Mutating a minibinder against a DUF2218 protein

The target was a DUF2218 domain-containing protein from Actinoalloteichus.

Target sequence: MTELISDHGGHESRAFVPTHRAARYAKQLTNHFGHRVDAEWHEPVGTVRFGEGGVAVLTAEEGGLRMVATAPGSEGLATVERVVGDHLLKFATQDELRVEWVRTP

Starting binder: SIEEKLEKLKKEIEIMKEEIEKFKKLIKEILKELKEKGVSPEEIKEIRAKLKMILIMMEFKLLDLEEEYKQLLKEYFEDDDDDDDEEEEQ

Backbone model:
């Protein structure tokens, strides 16, 4: 059945962004992306599906925002990372957030 | 000036809309050509996914430009009585 690691794609990346506004940002990101792609907000989790190109799961945790990106290929994963990370930073003008994606082997 | 920024954004939005429509047509032509050449359905699906991700990037750039335009309009007209409660008198 599956010879790779995941049914949602073979590549995964994770970021955890410390903030006290995790739920606000997760909801805001999910709703924003929902204007163009299939996105669902079920507190504390937002799920954003970029069609066949990948998925981002945004989870508001007590100490920050957890972001998990998956995609079928490395190029698609980089696209998801950039789209999600850049928009988080755009929304978070009051917080000087840093997004560091770590690819999971 | 704010007016110049608004005009520039409006032009950028229109150009981006045109580029997106051109790319949508190009995607259709690419996929049709691959199918006619006998490329496997699995390969076509992978290529479609990559092209659609590029299109999604373009769509979010357009959305971002449109949000910037709306924000700048709001700032421009807030100084000129452009809020929703201008019907109330004080």
């Amino acid at each position: 059945m599956t010879e790779l690691i995941s049914d949602h794609g073979g590549h995964e990346s994770r970021a955890f962004v410390p903030t006290h506004r995790a739920a606000r940002y997760a909801k805001q990101l999910t709703n924003h992306f929902g204007h163009r792609v299939d996105a669902e907000w079920h507190e504390p989790v937002g799920t954003v599906r970029f069609g066949e190109g990948g998925v981002a799961v945004l989870t508001a945790e007590e100490g920050g925002l957890r972001m998990v990106a998956t995609a079928p290929g490395s190029e698609g994963l980089a696209t998801v990372e950039r789209v999600v990370g850049d928009h988080l930073l755009k929304f978070a003008t009051q917080d000087e957030l840093r997004v560091e994606w770590v690819r999971t082997p | 000036s704010i007016e110049e920024k608004l005009e520039k954004l409006k032009k950028e939005i229109e150009i981006m809309k045109e580029e997106i429509e051109k790319f949508k047509k190009l995607i259709k032509e690419i996929l049709k050509e691959l199918k006619e050449k006998g490329v496997s359905p699995e390969e076509i699906k992978e290529i479609r996914a990559k092209l659609k991700m590029i299109l999604i990037m373009m769509e979010f750039k357009l959305l971002d430009l449109e949000e910037e335009y709306k924000q700048l309009l709001k700032e421009y007209f807030e100084d000129d009585d452009d809020d929703d409660d201008e019907e109330e008198e004080q």

All structures and binding effects described here were computed rather than measured, so however reasonable they look, they remain predictions.

The first candidate changed L to N at position 63, in the binder's second helix. The starting design, our initial incumbent, could not be placed reliably on the target, so none of its residues had assignable contacts. With N63 in place, the binder was predicted to underperform the incumbent, and the mutation was dropped. The variant could not be placed either, though asparagine is both more polar than leucine and a poorer helix former.

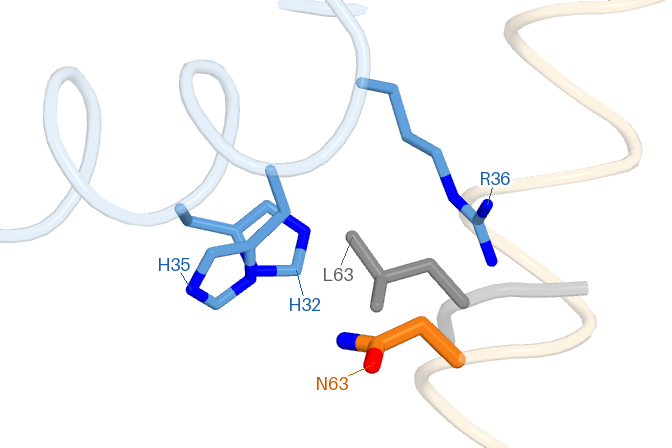
L to N at binder position 63, with the old side chain in gray, the new one in orange, and target H32, H35 and R36 in blue. The close-ups each come from a single predicted structure, whose polar contacts are dashed; the text counts only contacts that most of the models share.

The second candidate made four mutations in that helix: R to W at position 48, A to D at 49, I to N at 56 and E to N at 59. In terms of modelled binding, the set made the binder inferior to the incumbent. No trustworthy complex emerged. An aspartate and two asparagines may have weakened the helix, but no single mutation could be blamed.

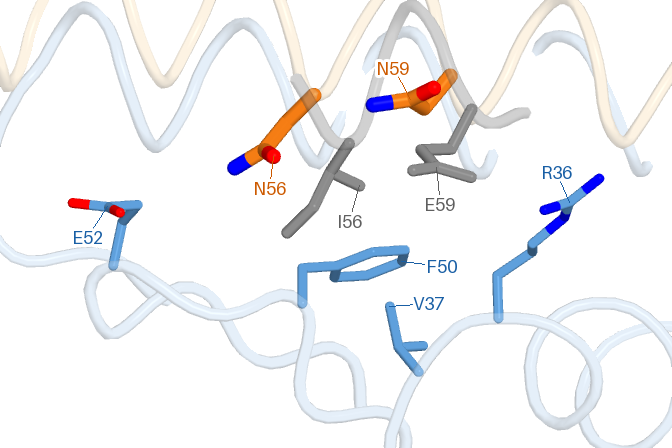
I to N at binder position 56 and E to N at 59, with target R36, V37, F50 and E52.

Next came A to G at position 49, removing a methyl group with no known partner. The computed affinity stayed about where it was, and the incumbent was kept. The binding mode remained unresolved, and glycine's usual cost to a helix did not show in the result.

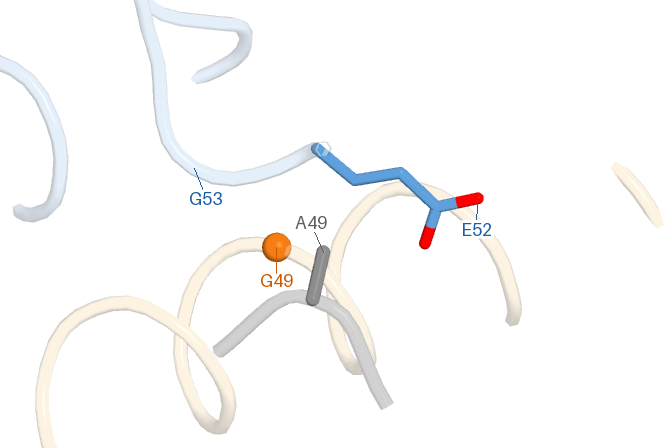
A to G at binder position 49, with target E52 and G53.

The same alanine was then enlarged, A to Y at position 49. The predicted interaction kept roughly the strength of the incumbent's, so the tyrosine was not adopted. This variant did settle on the target, with its Y49 lying against target E52, P72 and G76. Since glycine and tyrosine fared alike, side-chain size here probably mattered little.

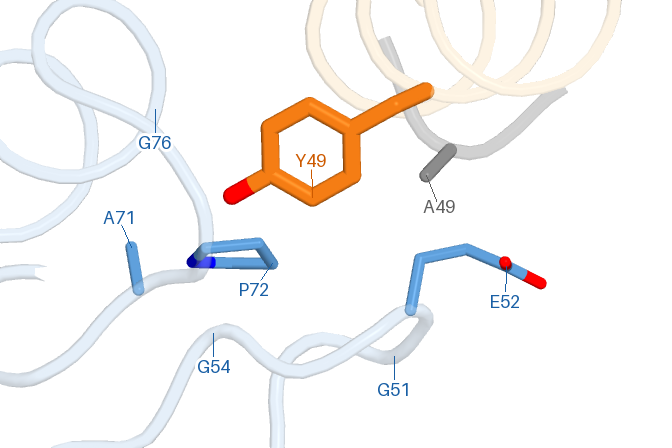
A to Y at binder position 49, with target residues including E52, P72 and G76.

The fifth candidate combined I to F at position 56, L to M at 62, L to A at 63 and E to P at 67, all helical sites without established contacts. For predicted binding, the combination was harmful, and it was discarded. There was no reliable interface to inspect. Proline, which lacks the amide hydrogen a helix needs, was one suspect, as was the renewed loss of the binder's L63.

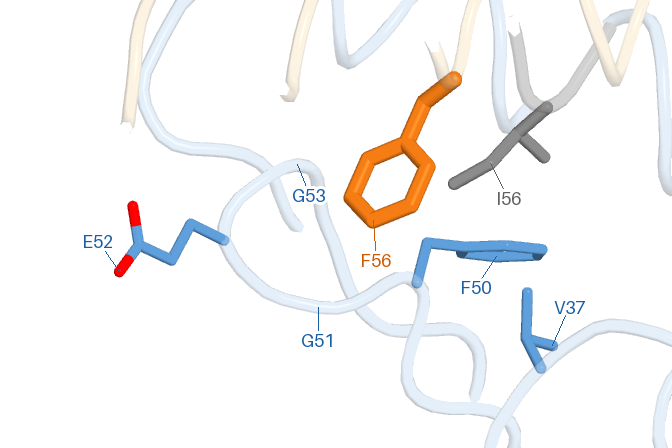
I to F at binder position 56, with target V37, F50, G51, E52 and G53.

Another set along the helix was R to I at position 48, A to I at 49, F to M at 60 and E to A at 66. With these in place, the modelled binder appeared to match the incumbent, which stayed. The variant took up a defined position, its I49 touching target E52 and its M60 resting against target F33 and R36, while its I48 and A66 found no consistent partner. Position 60 could evidently reach an aromatic part of the target, although this combination gained nothing overall.

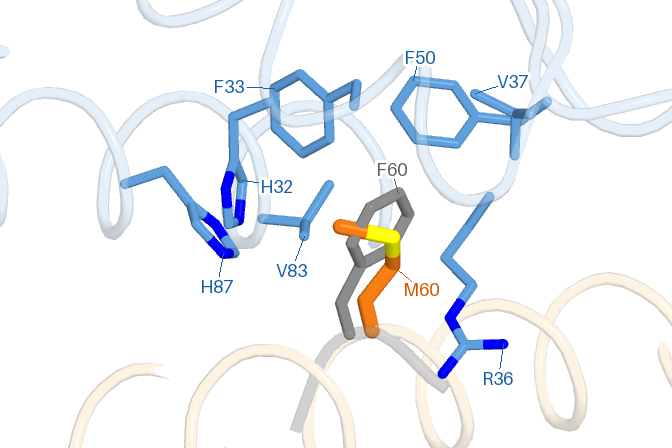
F to M at binder position 60, with target residues including F33, R36, F50 and V83.

The seventh candidate changed D to S at position 64, replacing a carboxylate whose partners were unknown. Serine made the binder inferior to the incumbent in predicted binding and was left behind. The model offered no dependable contacts, but the loss suggested that the charge or shape of aspartate was useful.

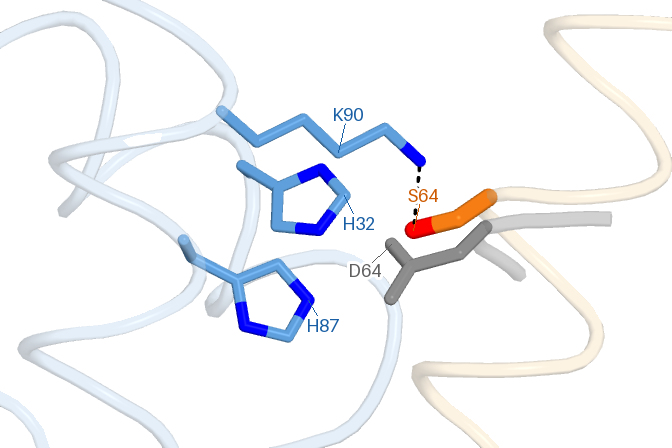
D to S at binder position 64, with target H32, H87 and K90.

Then came R to G at position 48, A to L at 49, M to F at 53 and F to N at 60, again on the unplaced starting design. With these mutations the expected affinity fell, and none was retained. The variant had no clear orientation on the target. A polar residue at 60 might have removed useful hydrophobic surface, though the other three mutations could have contributed.

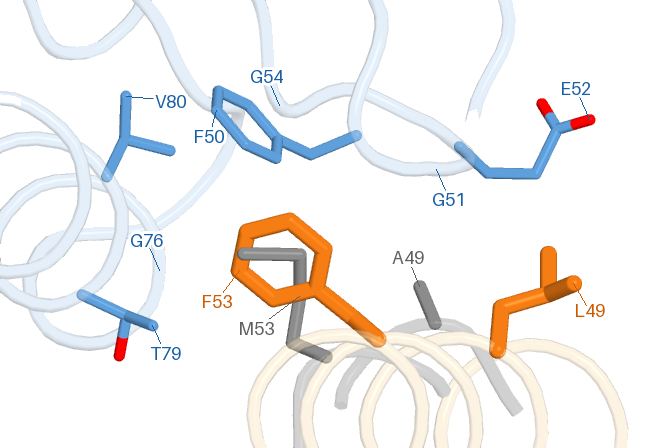
M to F at binder position 53 and A to L at 49, with target residues including F50, E52, G76 and T79.

The ninth candidate reversed a charge on the second helix, E to R at position 59, where the glutamate had no assigned partner. The computed interaction lost strength against the incumbent, so the glutamate stayed. The complex was too uncertain to explain why.

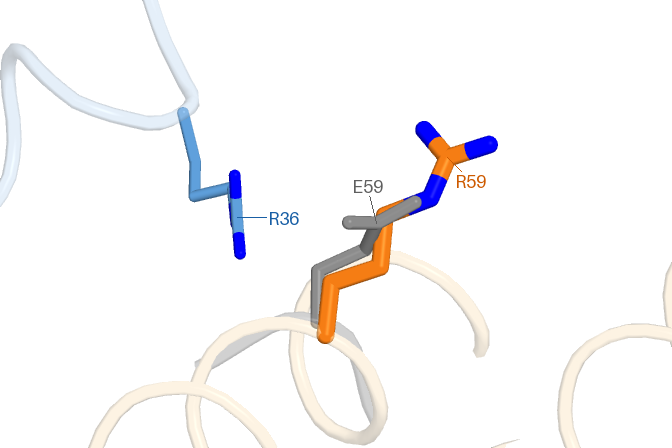
E to R at binder position 59, with target R36.

E to R at position 59 was then joined by F to V at 60, L to H at 62 and L to H at 63. The group was detrimental to modelled binding and was set aside. No contacts could be trusted. The arginine had already been unfavorable alone, and trading three hydrophobic side chains for smaller or more polar ones did not rescue it.

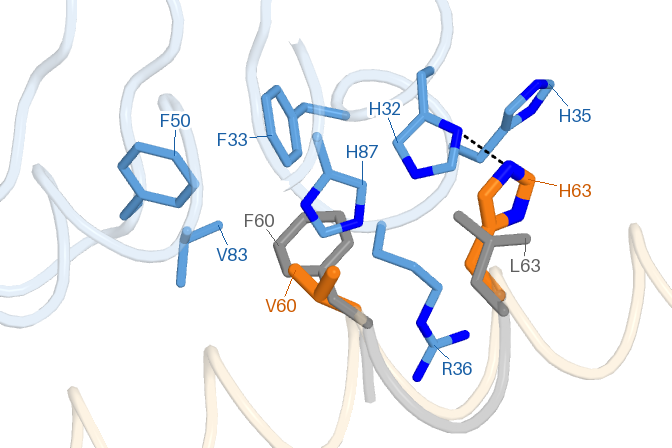
F to V at binder position 60 and L to H at 63, with target residues including H32, F33, H35, R36 and F50.

The eleventh candidate changed only R to L at position 48, removing a positive charge of undetermined role. With leucine in place, the binder was predicted to roughly equal the incumbent, and the arginine remained. Placement was still ambiguous, but the charge seemed dispensable in this background.

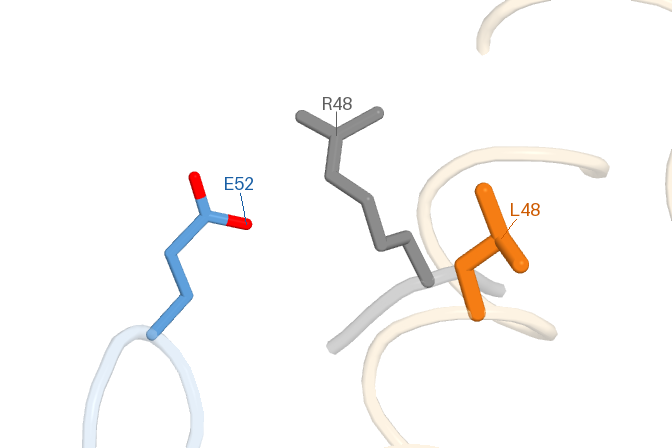
R to L at binder position 48, with target E52.

D to E at position 64 came next, keeping the acid and lengthening it by one methylene. In computed binding, this left the binder inferior to the incumbent, and it was rejected. Although the geometry was unresolved, the result implied that negative charge alone was insufficient and that reach might matter.

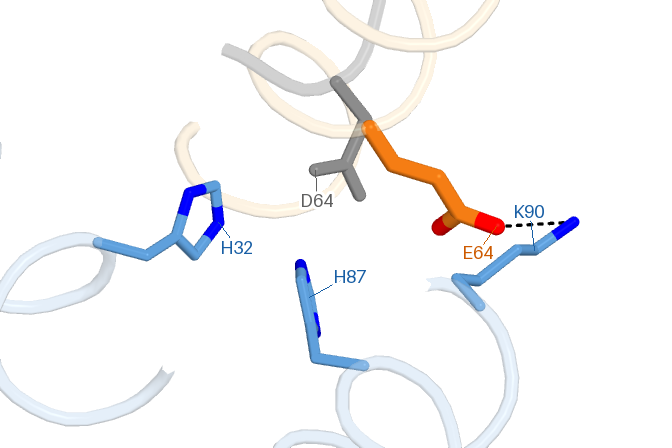
D to E at binder position 64, with target H32, H87 and K90.

The same aspartate was then exchanged for an aromatic residue, D to Y at position 64. The predicted affinity dropped, and the incumbent stood. No convincing complex formed, but with a small hydroxyl, a longer acid and a large ring all unfavorable, the site seemed to prefer a short carboxylate.

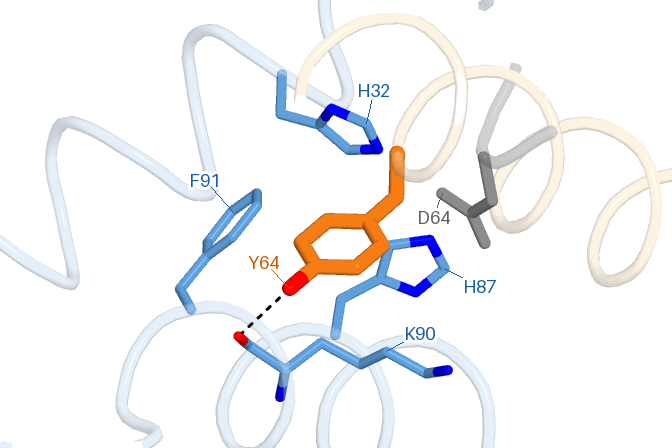
D to Y at binder position 64, with target H32, H87, K90 and F91.

The fourteenth candidate altered a stripe along the helix whose starting contacts were undefined: M to I at position 53, I to L at 56, F to M at 60 and D to A at 64. Its modelled interaction was weaker than the incumbent's, and it went no further. It could not be located reliably on the target. Losing the binder's D64 may have been enough, which left the three hydrophobic exchanges hard to judge.

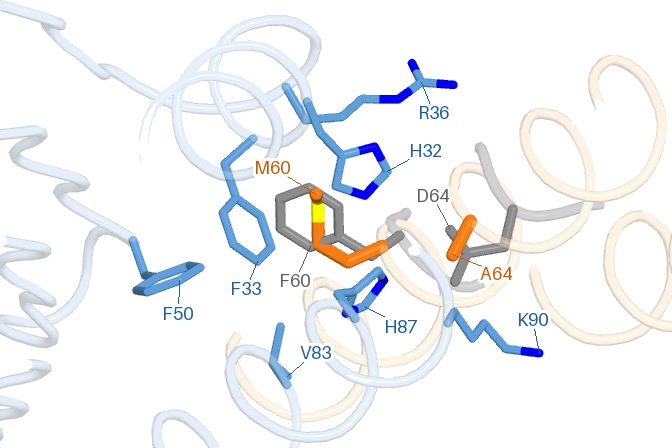
F to M at binder position 60 and D to A at 64, with target residues including H32, F33, F50, H87 and K90.

D to E at position 80 lengthened a residue with no known contacts in the binder's acidic C-terminal stretch. For predicted binding it was inconsequential, and it was not kept. The binding mode stayed uncertain, and one acid presumably served as well as another among so many.

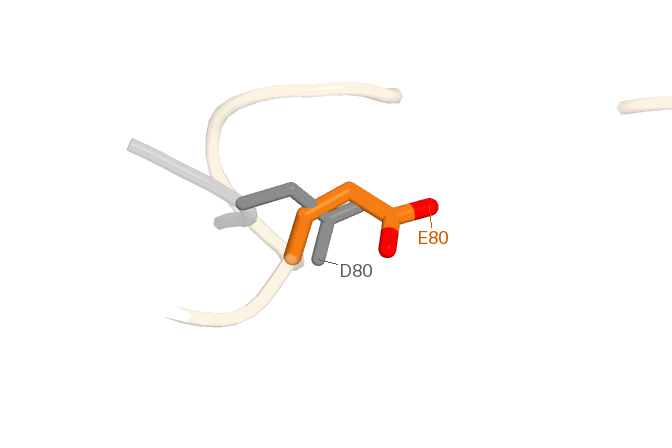
D to E at binder position 80, with the old binder laid onto the new pose and no target residue near enough to draw.

The sixteenth candidate changed S to A at position 40, in a loop, together with E to L at 46, E to K at 59 and F to I at 60 in the second helix. None of the old residues had established partners. With these mutations in place, the binder was predicted to outbind the incumbent by a wide margin, and all four were carried forward in the new incumbent.

The binder's I60 now nestled against target F33, F50 and V83, a hydrophobic patch well suited to a branched aliphatic side chain. Its K59 only grazed target R36, and its A40 and L46 made no lasting contact. Isoleucine was therefore the most plausible contributor, perhaps fitting where phenylalanine was too bulky. It was never tested alone, however, and the others could have acted through the binder's fold or overall charge.

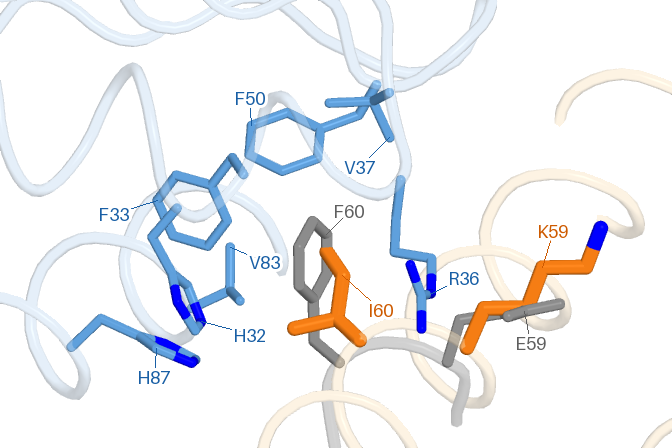
F to I at binder position 60 and E to K at 59, with target residues including F33, R36, F50 and V83.

On this background came A to P at position 49, I to F at 56, M to N at 57 and D to E at 64. In the incumbent, A49 touched target E52, I56 lay against target V37 and F50, and M57 met target F50, T79 and V83. The binder's D64 hydrogen-bonded to target H32 and H87, packed against that H87, and formed a salt bridge with target K90. In expected binding, the mutations made the binder far inferior to the incumbent, and all were dropped.

The defined binding mode was lost. Proline could have distorted the helix, phenylalanine crowded its neighbors, asparagine spoiled a hydrophobic contact, and glutamate overshot the histidines. Their shares could not be separated, although the glutamate had been unfavorable by itself earlier.

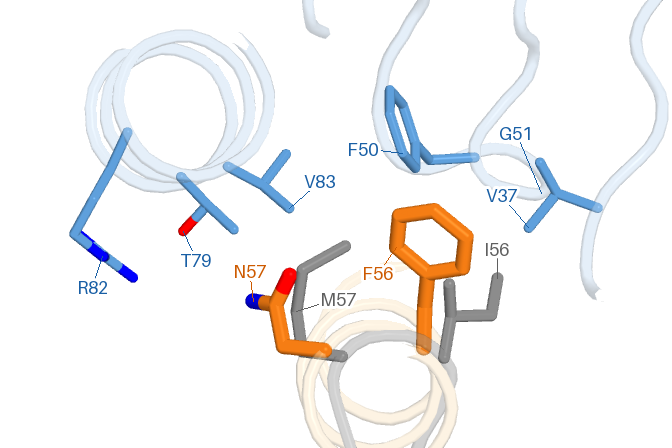
I to F at binder position 56 and M to N at 57, with the variant laid onto the earlier design's pose and target residues including V37, F50, T79 and V83.

The eighteenth candidate changed M to L at position 53, where the helical methionine had contacted target F50, G53 and T79. With leucine, the predicted affinity rose, and this candidate became the incumbent. The binder's L53 kept those partners and also reached target G76. Glycines leave the target backbone open to close approach, and leucine probably fitted that surface more snugly while giving up less flexibility than methionine on binding.

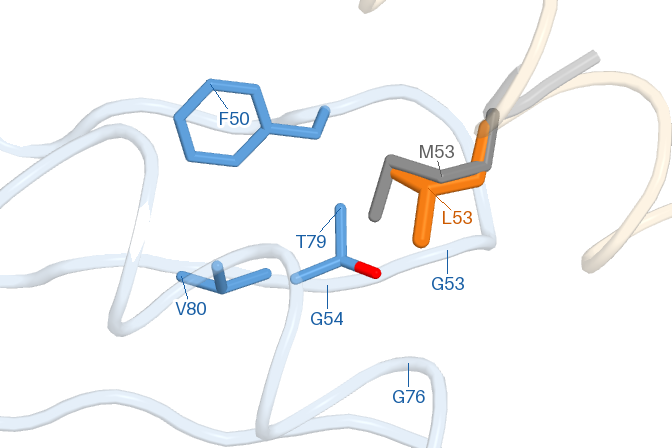
M to L at binder position 53, with target residues including F50, G53, G76 and T79.

That candidate was the best overall, with a confidently modelled interface and far better predicted binding than the start. It carried S to A at position 40, E to L at 46, M to L at 53, E to K at 59 and F to I at 60.

Final binder: SIEEKLEKLKKEIEIMKEEIEKFKKLIKEILKELKEKGVAPEEIKLIRAKLKLILIMMKIKLLDLEEEYKQLLKEYFEDDDDDDDEEEEQ

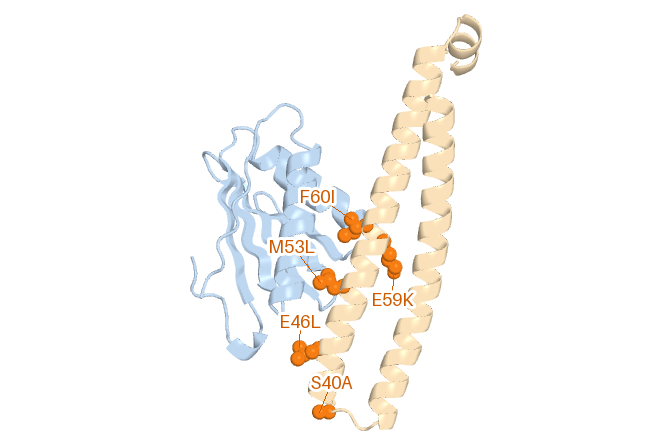
The whole final complex, with the target in pale blue, the binder in pale orange and the side chains that differ from the start as orange spheres.

For this target, the predictions favored a helix presenting medium-sized, nonaromatic hydrophobic side chains. Binder L53, I56, M57 and I60 all converged on target F50, and between them covered target F33, V37, G53, G76, T79 and V83. Only the leucine at 53 was shown to help on its own, while the case for the others rested on contacts and grouped mutations. Beside this stripe, the models preferred leucine at binder position 63, against target H32, H35 and R36, and a short acid at 64, hydrogen-bonded to target H32 and H87.

At the edges, binder E66 formed a salt bridge with target R36 and binder E67 a hydrogen bond with target H32, though neither was tested singly. Binder R48 formed a salt bridge with target E52 and binder A49 lay against the same residue, yet single mutations at both sites had made little difference in the starting design. The predictions argued most directly against replacing the binder's D64, or placing asparagine at 63 or arginine at 59. More tentatively, since the evidence came from combinations, they disfavored proline in the binding helix and polar or aromatic residues along its hydrophobic stripe.